# Designing a minibinder against a PTS subunit IIA

The target is subunit IIA of a lactose/cellobiose transporter from the bacterial phosphotransferase system (PTS), which couples sugar uptake to phosphorylation.

Target sequence: MVKEQIVQHAMQIILHAGDARKHCMDALKAIESYDFALAEVEIKQANEEIVQAHRIQTDAITAETSGEDGEYSVLFAHAQDTLMTIYSEINIAKRMLAIFKAYDRRIEQLESRLEREEEND

The site is a helical surface that combines nonpolar side chains, such as M11, I14, L15 and L75, with charged ones, such as D19, R21, K29 and E71. The binder is an 88-residue helical protein that meets this surface mainly through its first two helices.

Starting binder sequence: DDDDDDDDDYNDAFEPDIEWVDMFLEIIKKEMKEVKDDDEKKKKIKKLAKQLLDFAEEVLKRYEDVGVSEALKEELESLISIIKKLAN

Co-folded model of the target and the binder:
């Protein structure tokens, strides 16, 4: 049943994309707390969910036969849009991780200078 | 000014899921209105409504997990109530 198959694929894409988005937001929260190790784990989990969503998207495309039902094709297109937005969000989160790690390094250097000055007194 | 905190982030991030549920529900409502007396088609539409119900309940579980606002959860629960009526 093509209608059922199209919506089933769309639902699965949305569920995996949602899991990926949760991991991505948890990674950003970990960055706020300077827990960069946790942020890396969460980004990895987000990427794994995106891989699953992309696989389902590929399976849906190869099962094309009656994507002529415009309303159900729109439901699938919305699922694809959801996947594409989280893909972009993950790439930005990876950049934020790198940026804030670099800033944290500079803060550590300043803190070390302050500690040396206190101890040398 | 705490209204732009974590709740807003999760609401915006996951609002597309409730929009998708609403879109599918509107399609099901339209098909149910057009089916008239065709019992075989009615059964197929009810199957789609049951699929949507299962999905909407999964979305609600995620909403509870991530902690979206009560307003967004209530909106989804309202949609679920309508879907249940269509699914029998």
């Amino acid at each position: 049943m093509v209608k059922e198959q199209i919506v089933q694929h769309a639902m699965q894409i949305i569920l995996h994309a949602g899991d990926a988005r949760k991991h991505c937001m948890d990674a950003l929260k970990a960055i706020e707390s300077y827990d960069f190790a946790l942020a890396e784990v969460e980004i990895k989990q987000a990427n794994e969910e995106i891989v699953q969503a992309h696989r389902i998207q590929t399976d849906a495309i190869t099962a094309e036969t009656s994507g002529e039902d415009g309303e159900y094709s729109v439901l699938f297109a919305h699922a694809q849009d959801t996947l594409m937005t989280i893909y972009s969000e993950i790439n930005i989160a990876k950049r934020m991780l790198a940026i804030f790690k670099a800033y944290d390094r500079r803060i550590e250097q300043l803190e070390s200078r302050l500690e040396r000055e206190e101890e040398n007194d | 000014d705490d209204d732009d905190d974590d709740d807003d982030d999760y609401n915006d991030a996951f609002e597309p899921d409730i929009e998708w549920v609403d879109m599918f529900l509107e399609i099901i409502k339209k098909e149910m209105k057009e089916v008239k007396d065709d019992d075989e088609k009615k059964k197929k539409i009810k199957k789609l409504a049951k699929q949507l119900l299962d999905f909407a309940e999964e979305v609600l579980k995620r909403y509870e997990d991530v902690g979206v606002s009560e307003a967004l959860k209530e909106e989804l629960e309202s949609l679920i109530s309508i879907i249940k009526k269509l699914a029998n």

All structures and binding outcomes here come from computation, and none is measured. Each mutant is made from the best design so far and compared with it, and mutations always refer to the binder.

## 1. Mutant E31S

Binder E31, in helix 1, forms a salt bridge with target K3 and both hydrogen-bonds to and rests against target Y72. It also lies near the like charges of target D69 and E71.

The predicted effect of E31S on affinity is detrimental. Serine only grazes Y72, and binder F24 loses contact with target M11. Removing the negative charge probably cannot repay the interactions that a longer side chain provides. The starting design is retained.

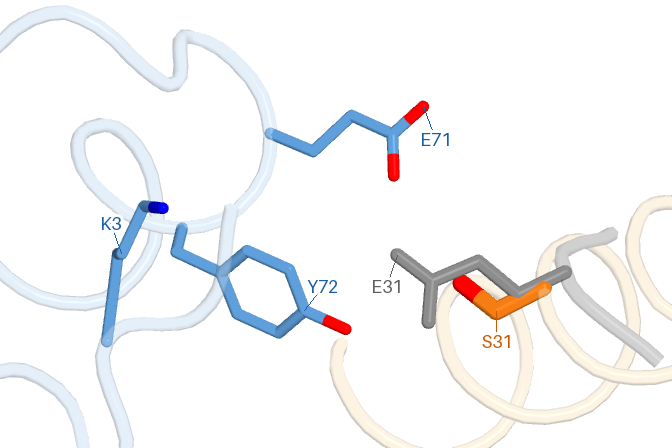
E31S near target K3, E71 and Y72, with the old side chain in gray, the new one in orange and target residues in blue. In every panel, a dashed line is a polar contact in that particular model; the text goes by what most predictions agree on, which may be fewer bonds.

## 2. Mutant D17E

Binder D17, in helix 1, just reaches target I14. D17E keeps the charge and adds one methylene group.

The D17E variant should bind about as well as the starting design. Glutamate settles against I14 and binder P16 meets target T82, but binder R62 loses its contacts with target G18 and the L15 backbone. These small gains and losses may cancel, and the mutation is not kept.

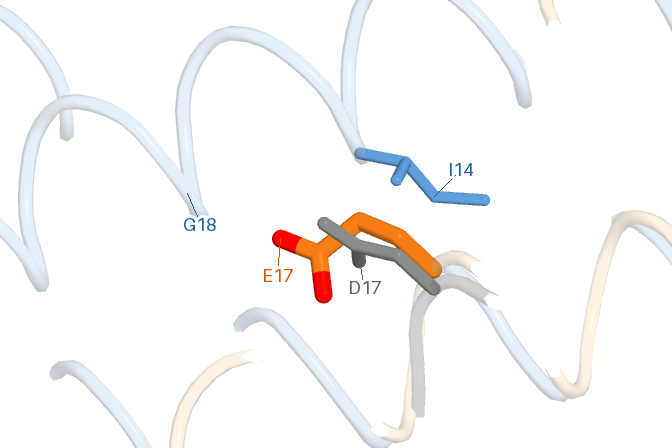
D17E beside target I14 and G18.

## 3. Mutant W20F/R62W

Binder W20, in helix 1, lies against target A10, M11, I14 and L75 and hydrogen-bonds to the L75 backbone. Binder R62, in helix 2, touches target G18, hydrogen-bonds to the L15 backbone and forms a salt bridge with D19.

With W20F and R62W, the modelled interface is likely worse. F20 keeps the nonpolar contacts and adds target H78, but has no ring nitrogen to donate a hydrogen bond. W62 covers L15, G18 and D19 and hydrogen-bonds to D19, giving up the salt bridge and the backbone bond.

The lost polar interactions may explain the decline, despite a new salt bridge between binder K47 and target E4. Neither mutation can be blamed separately, and both are discarded.

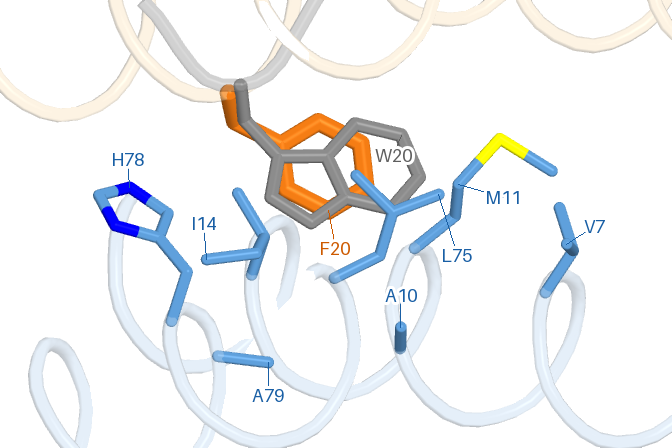
W20F among target A10, M11, I14, L75 and H78.

## 4. Mutant E58H

Binder E58, in helix 2, makes only glancing contact with target L15.

Due to E58H, the interaction is predicted to be reinforced. Histidine lies against both L15 and target D19 and hydrogen-bonds to D19, while several helix 1 contacts rearrange. A ring that offers both a flat face and a hydrogen-bond donor plausibly suits a leucine beside an aspartate better than another negative charge does. This mutant becomes the best design so far.

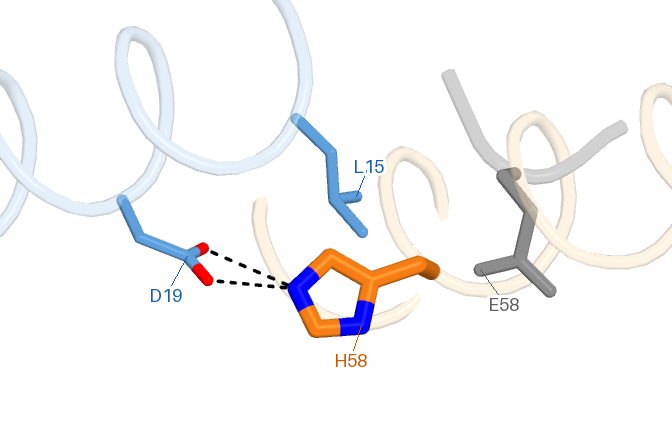
E58H beside target L15 and D19.

## 5. Mutant K41F/H58N

Both positions are in helix 2. Binder K41 has no lasting contact with the target, whereas binder H58 touches target L15 and D19 and hydrogen-bonds to the latter.

What K41F and H58N do together is sharply reduce predicted binding. F41 reaches target M1, N58 touches only L15, and binder L48 loses target Q8. Losing the D19 interaction is a reasonable suspect, but replacing a charged lysine with a hydrophobic ring could also contribute. The E58H design stays in place.

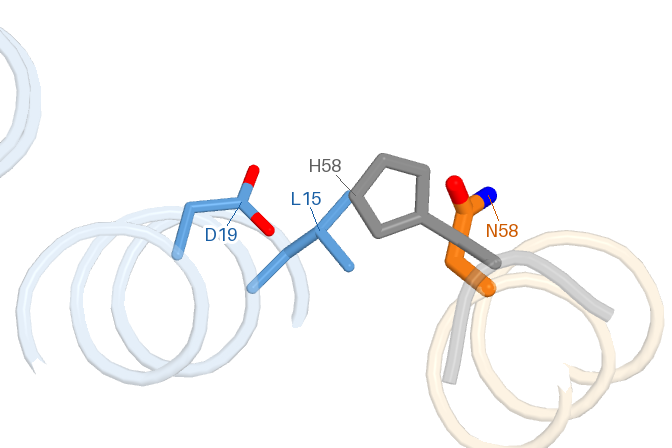
H58N beside target L15 and D19.

## 6. Mutant F14A

Binder F14, in helix 1, rests on target R21, K22 and M25. F14A removes its ring.

The expected effect on affinity is detrimental. Alanine makes no stable contact with the target, although binder Q51 gains a hydrogen bond to target Q8. Arginine and lysine have long hydrocarbon stems, and covering these along with methionine is probably the ring's contribution in this design. F14 is retained.

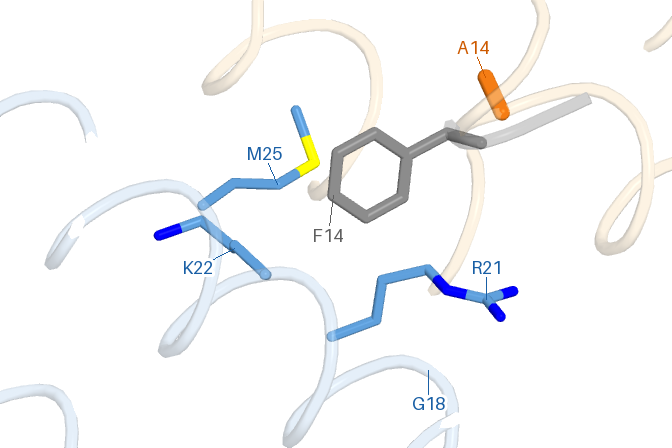
F14A near target G18, R21, K22 and M25.

## 7. Mutant S81A

Binder S81 sits in helix 3, away from the interface. S81A removes its hydroxyl group.

The S81A variant should bind about as tightly as the best design so far. Alanine does not engage the target either, and a small, helix-compatible substitution here presumably leaves the binding face alone. It is not carried forward.

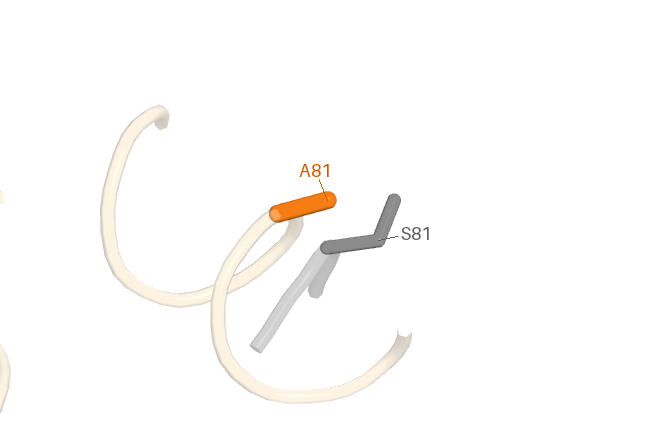
S81A, with no target residue close enough to be drawn.

## 8. Mutant A13Y/E31M

Both positions are in helix 1. Binder A13 touches target M25 and hydrogen-bonds through its backbone to target R21. In the current design, binder E31 has only its hydrogen bond to target Y72.

With A13Y and E31M, the modelled interface is likely better. Y13 spreads over R21, M25 and target E89 and hydrogen-bonds to E89, while M31 lies along target K3 and E4.

Tyrosine covers more surface than alanine. Methionine removes a negative charge from an acidic neighbourhood while keeping the reach that serine lacks. Either could account for the gain, and both join E58H in the best design so far.

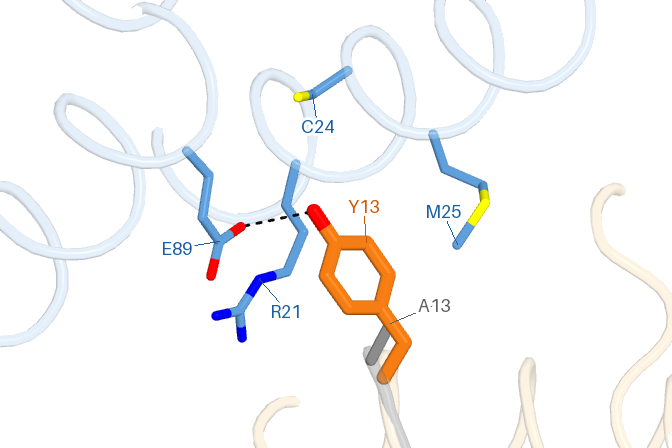
A13Y near target R21, C24, M25 and E89.

## 9. Mutant L48G

Binder L48, in helix 2, nestles among target E4, V7, Q8 and M11. L48G removes the whole side chain.

Due to L48G, the interaction is predicted to be undermined. Glycine retains only a trace of contact with M11. The likely cost is lost nonpolar packing, and glycine's flexibility may also destabilize the helix. L48 stays.

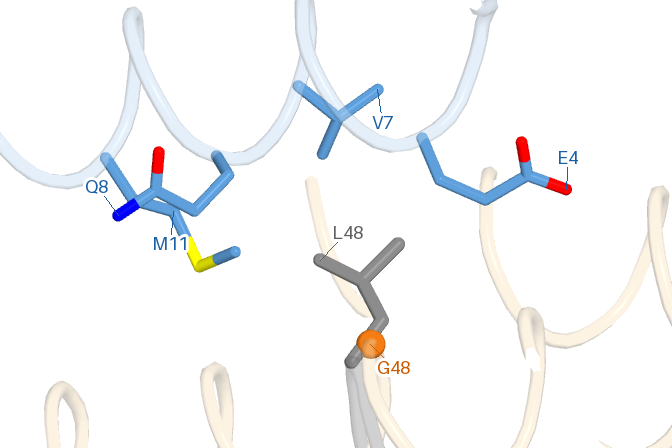
L48G opposite target E4, V7, Q8 and M11.

## 10. Mutant S69D

Binder S69 lies in a loop and makes no persistent contact with the target. S69D introduces a negative charge there.

What S69D does, in the prediction, is leave binding essentially as it was. The aspartate finds no target partner, so its charge is probably too remote to matter. The mutation is set aside.

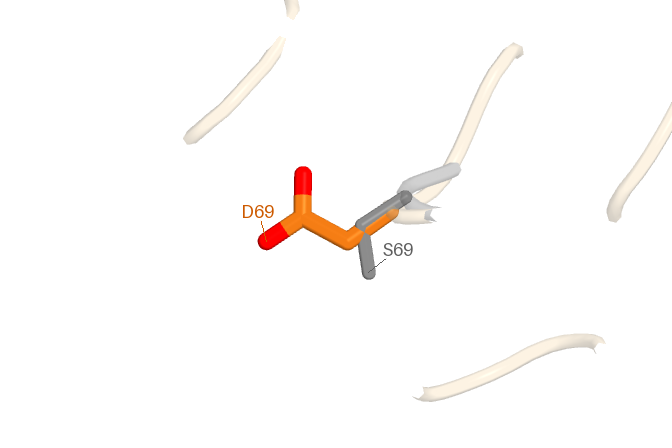
S69D, with no target residue near enough to appear.

## 11. Mutant P16E

Binder P16, in helix 1, only brushes target R21.

The predicted effect of P16E on affinity is beneficial. Glutamate forms a salt bridge with R21, and the surrounding contacts shift. Binder D6 pairs with target K29, although it also approaches the like charge of target E32, and binder D9 meets target M25. Meanwhile, binder Y13 loses its hydrogen bond to target E89, and binder F14 leaves target R21 and K22.

The new charge pairing is the simplest explanation, but removing proline's backbone constraint may also help the helix settle. P16E is added to the best design so far.

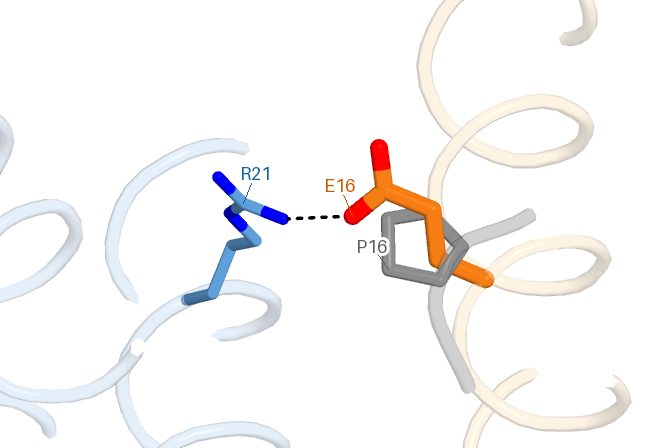
P16E beside target R21.

## 12. Mutant F24L

Binder F24, in helix 1, sits against target A10, M11 and L75. F24L substitutes a smaller hydrophobic side chain.

The F24L variant should bind about as well as the best design so far. Leucine keeps M11 and L75 but loses A10. Binder W20 gains contact with L75, and binder Q51 and F55 with M11, so neighbours may be making up the difference. The design keeps F24.

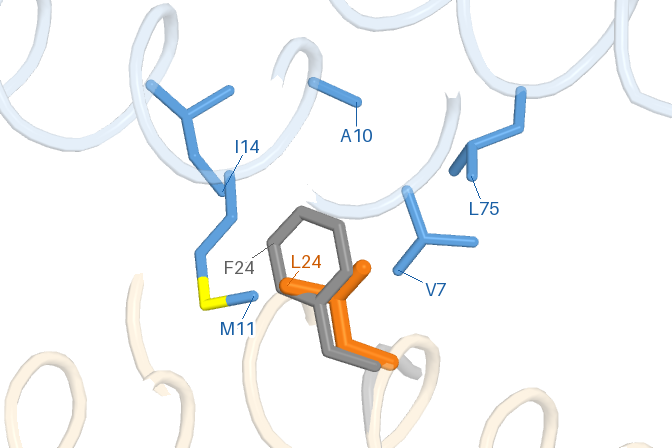
F24L among target V7, A10, M11, I14 and L75.

## 13. Mutant Y13I

Binder Y13 now rests on target R21 and M25. Y13I replaces its ring with a branched aliphatic group.

The modelled interface with Y13I is likely about equal to that of the best design so far. Isoleucine touches only R21, while binder D9 moves against target K29 and replaces binder D6 near target E32. The M25 contact from position 13 appears dispensable in this setting. Y13 is retained.

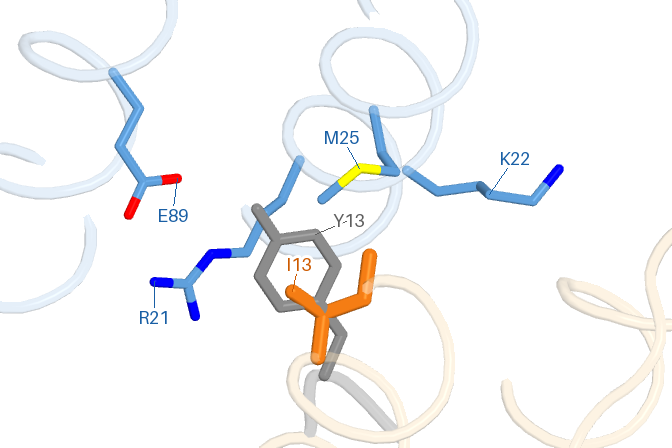
Y13I near target R21, K22, M25 and E89.

## 14. Mutant I27Y/H58Y

Binder I27, in helix 1, touches target L75. Binder H58 still contacts target L15 and D19, with a hydrogen bond to D19.

With I27Y and H58Y, the interaction is predicted to be essentially undisturbed. Y27 keeps L75, adds target V7 and hydrogen-bonds to the backbone of target E71. Y58 reproduces the histidine's contacts, including the hydrogen bond, while binder Y10 loses target K22.

This fits the idea that position 58 benefits from a ring able to bond with D19, although opposing effects of the two mutations cannot be excluded. Neither is adopted.

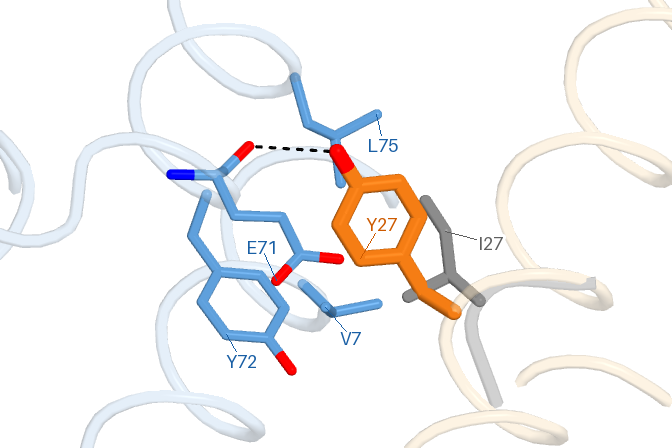
I27Y near target V7, E71, Y72 and L75.

## 15. Mutant Y13Q

Y13Q puts a flexible polar side chain in place of the binder tyrosine that covers target R21 and M25.

What Y13Q does is leave predicted binding about where it was. Like isoleucine, glutamine touches R21 alone, suggesting that this position need be neither aromatic nor strongly hydrophobic. The design is unchanged.

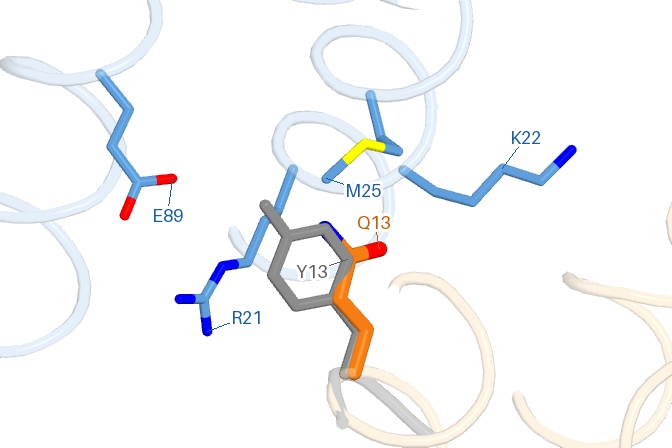
Y13Q near target R21, K22, M25 and E89.

## 16. Mutant D6A

Binder D6, early in helix 1, touches target K29 and forms a salt bridge with it, but also lies near the negative charge of target E32.

D6A has no appreciable expected effect on affinity. Alanine still touches K29, and both the attraction and the repulsion disappear. These may offset each other, or the salt bridge may simply be worth little. D6 stays.

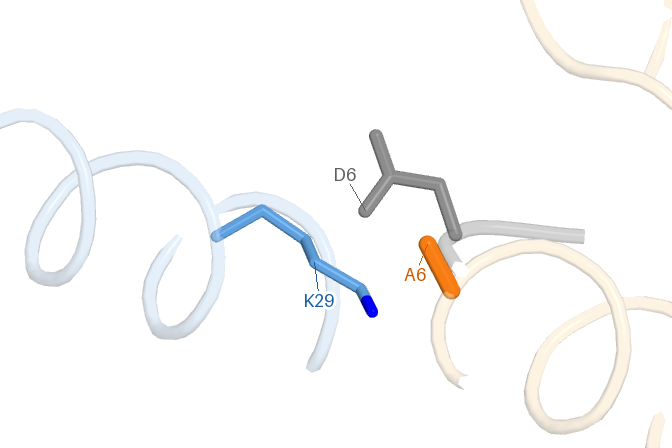
D6A beside target K29.

## 17. Mutant Y13F

Y13F removes only the hydroxyl from binder Y13, whose ring lies on target R21 and M25.

The Y13F variant should bind about as tightly as the best design so far. Phenylalanine preserves both contacts, binder F24 gains target V7, and binder D6 moves away from target E32. The hydroxyl probably contributes little, since its bond to target E89 is already absent after P16E. The mutation is not kept.

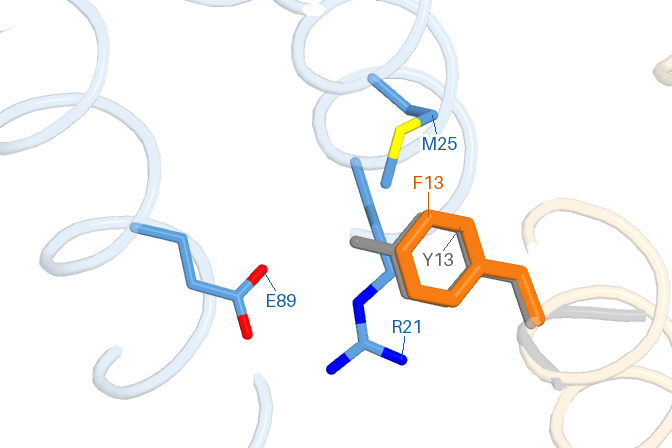
Y13F near target R21, M25 and E89.

## The final design

The best design overall is mutant 11, which carries A13Y, P16E, E31M and E58H. It is predicted to bind far better than the starting design, and its interface is modelled with confidence.

Final binder sequence: DDDDDDDDDYNDYFEEDIEWVDMFLEIIKKMMKEVKDDDEKKKKIKKLAKQLLDFAEHVLKRYEDVGVSEALKEELESLISIIKKLAN

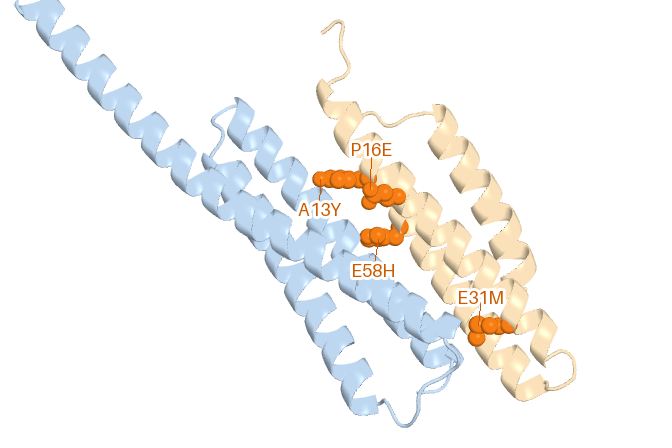
The final complex, with the target in pale blue, the binder in pale orange and the side chains that differ from the start as orange spheres.

## What the target wants from a binder

The predictions favor a hydrophobic centre, with binder W20, F24, L48 and F55 covering the patch around target V7, M11, I14, L15 and L75. Position 48 needs more than glycine offers, whereas position 24 accepts leucine or phenylalanine.

Around this centre, they favor side chains matched to the target's charges: glutamate at binder position 16 for target R21, and a hydrogen-bonding ring at 58 for target L15 and D19. Histidine has the clearest support there, and tyrosine is a plausible alternative. Binder position 31 appears to prefer a long side chain, although methionine's benefit is not separated from that of A13Y. Position 13 accepts tyrosine, phenylalanine, isoleucine or glutamine, all of which reach target R21.

The changes to avoid are cutting back binder residues 31 and 48 and the pairs W20F/R62W and K41F/H58N. Trimming F14 is also unfavorable while its ring lies on the target, though that contact is absent from the final model. The mutations tried at binder positions 6, 17, 69 and 81 offer no predicted gain.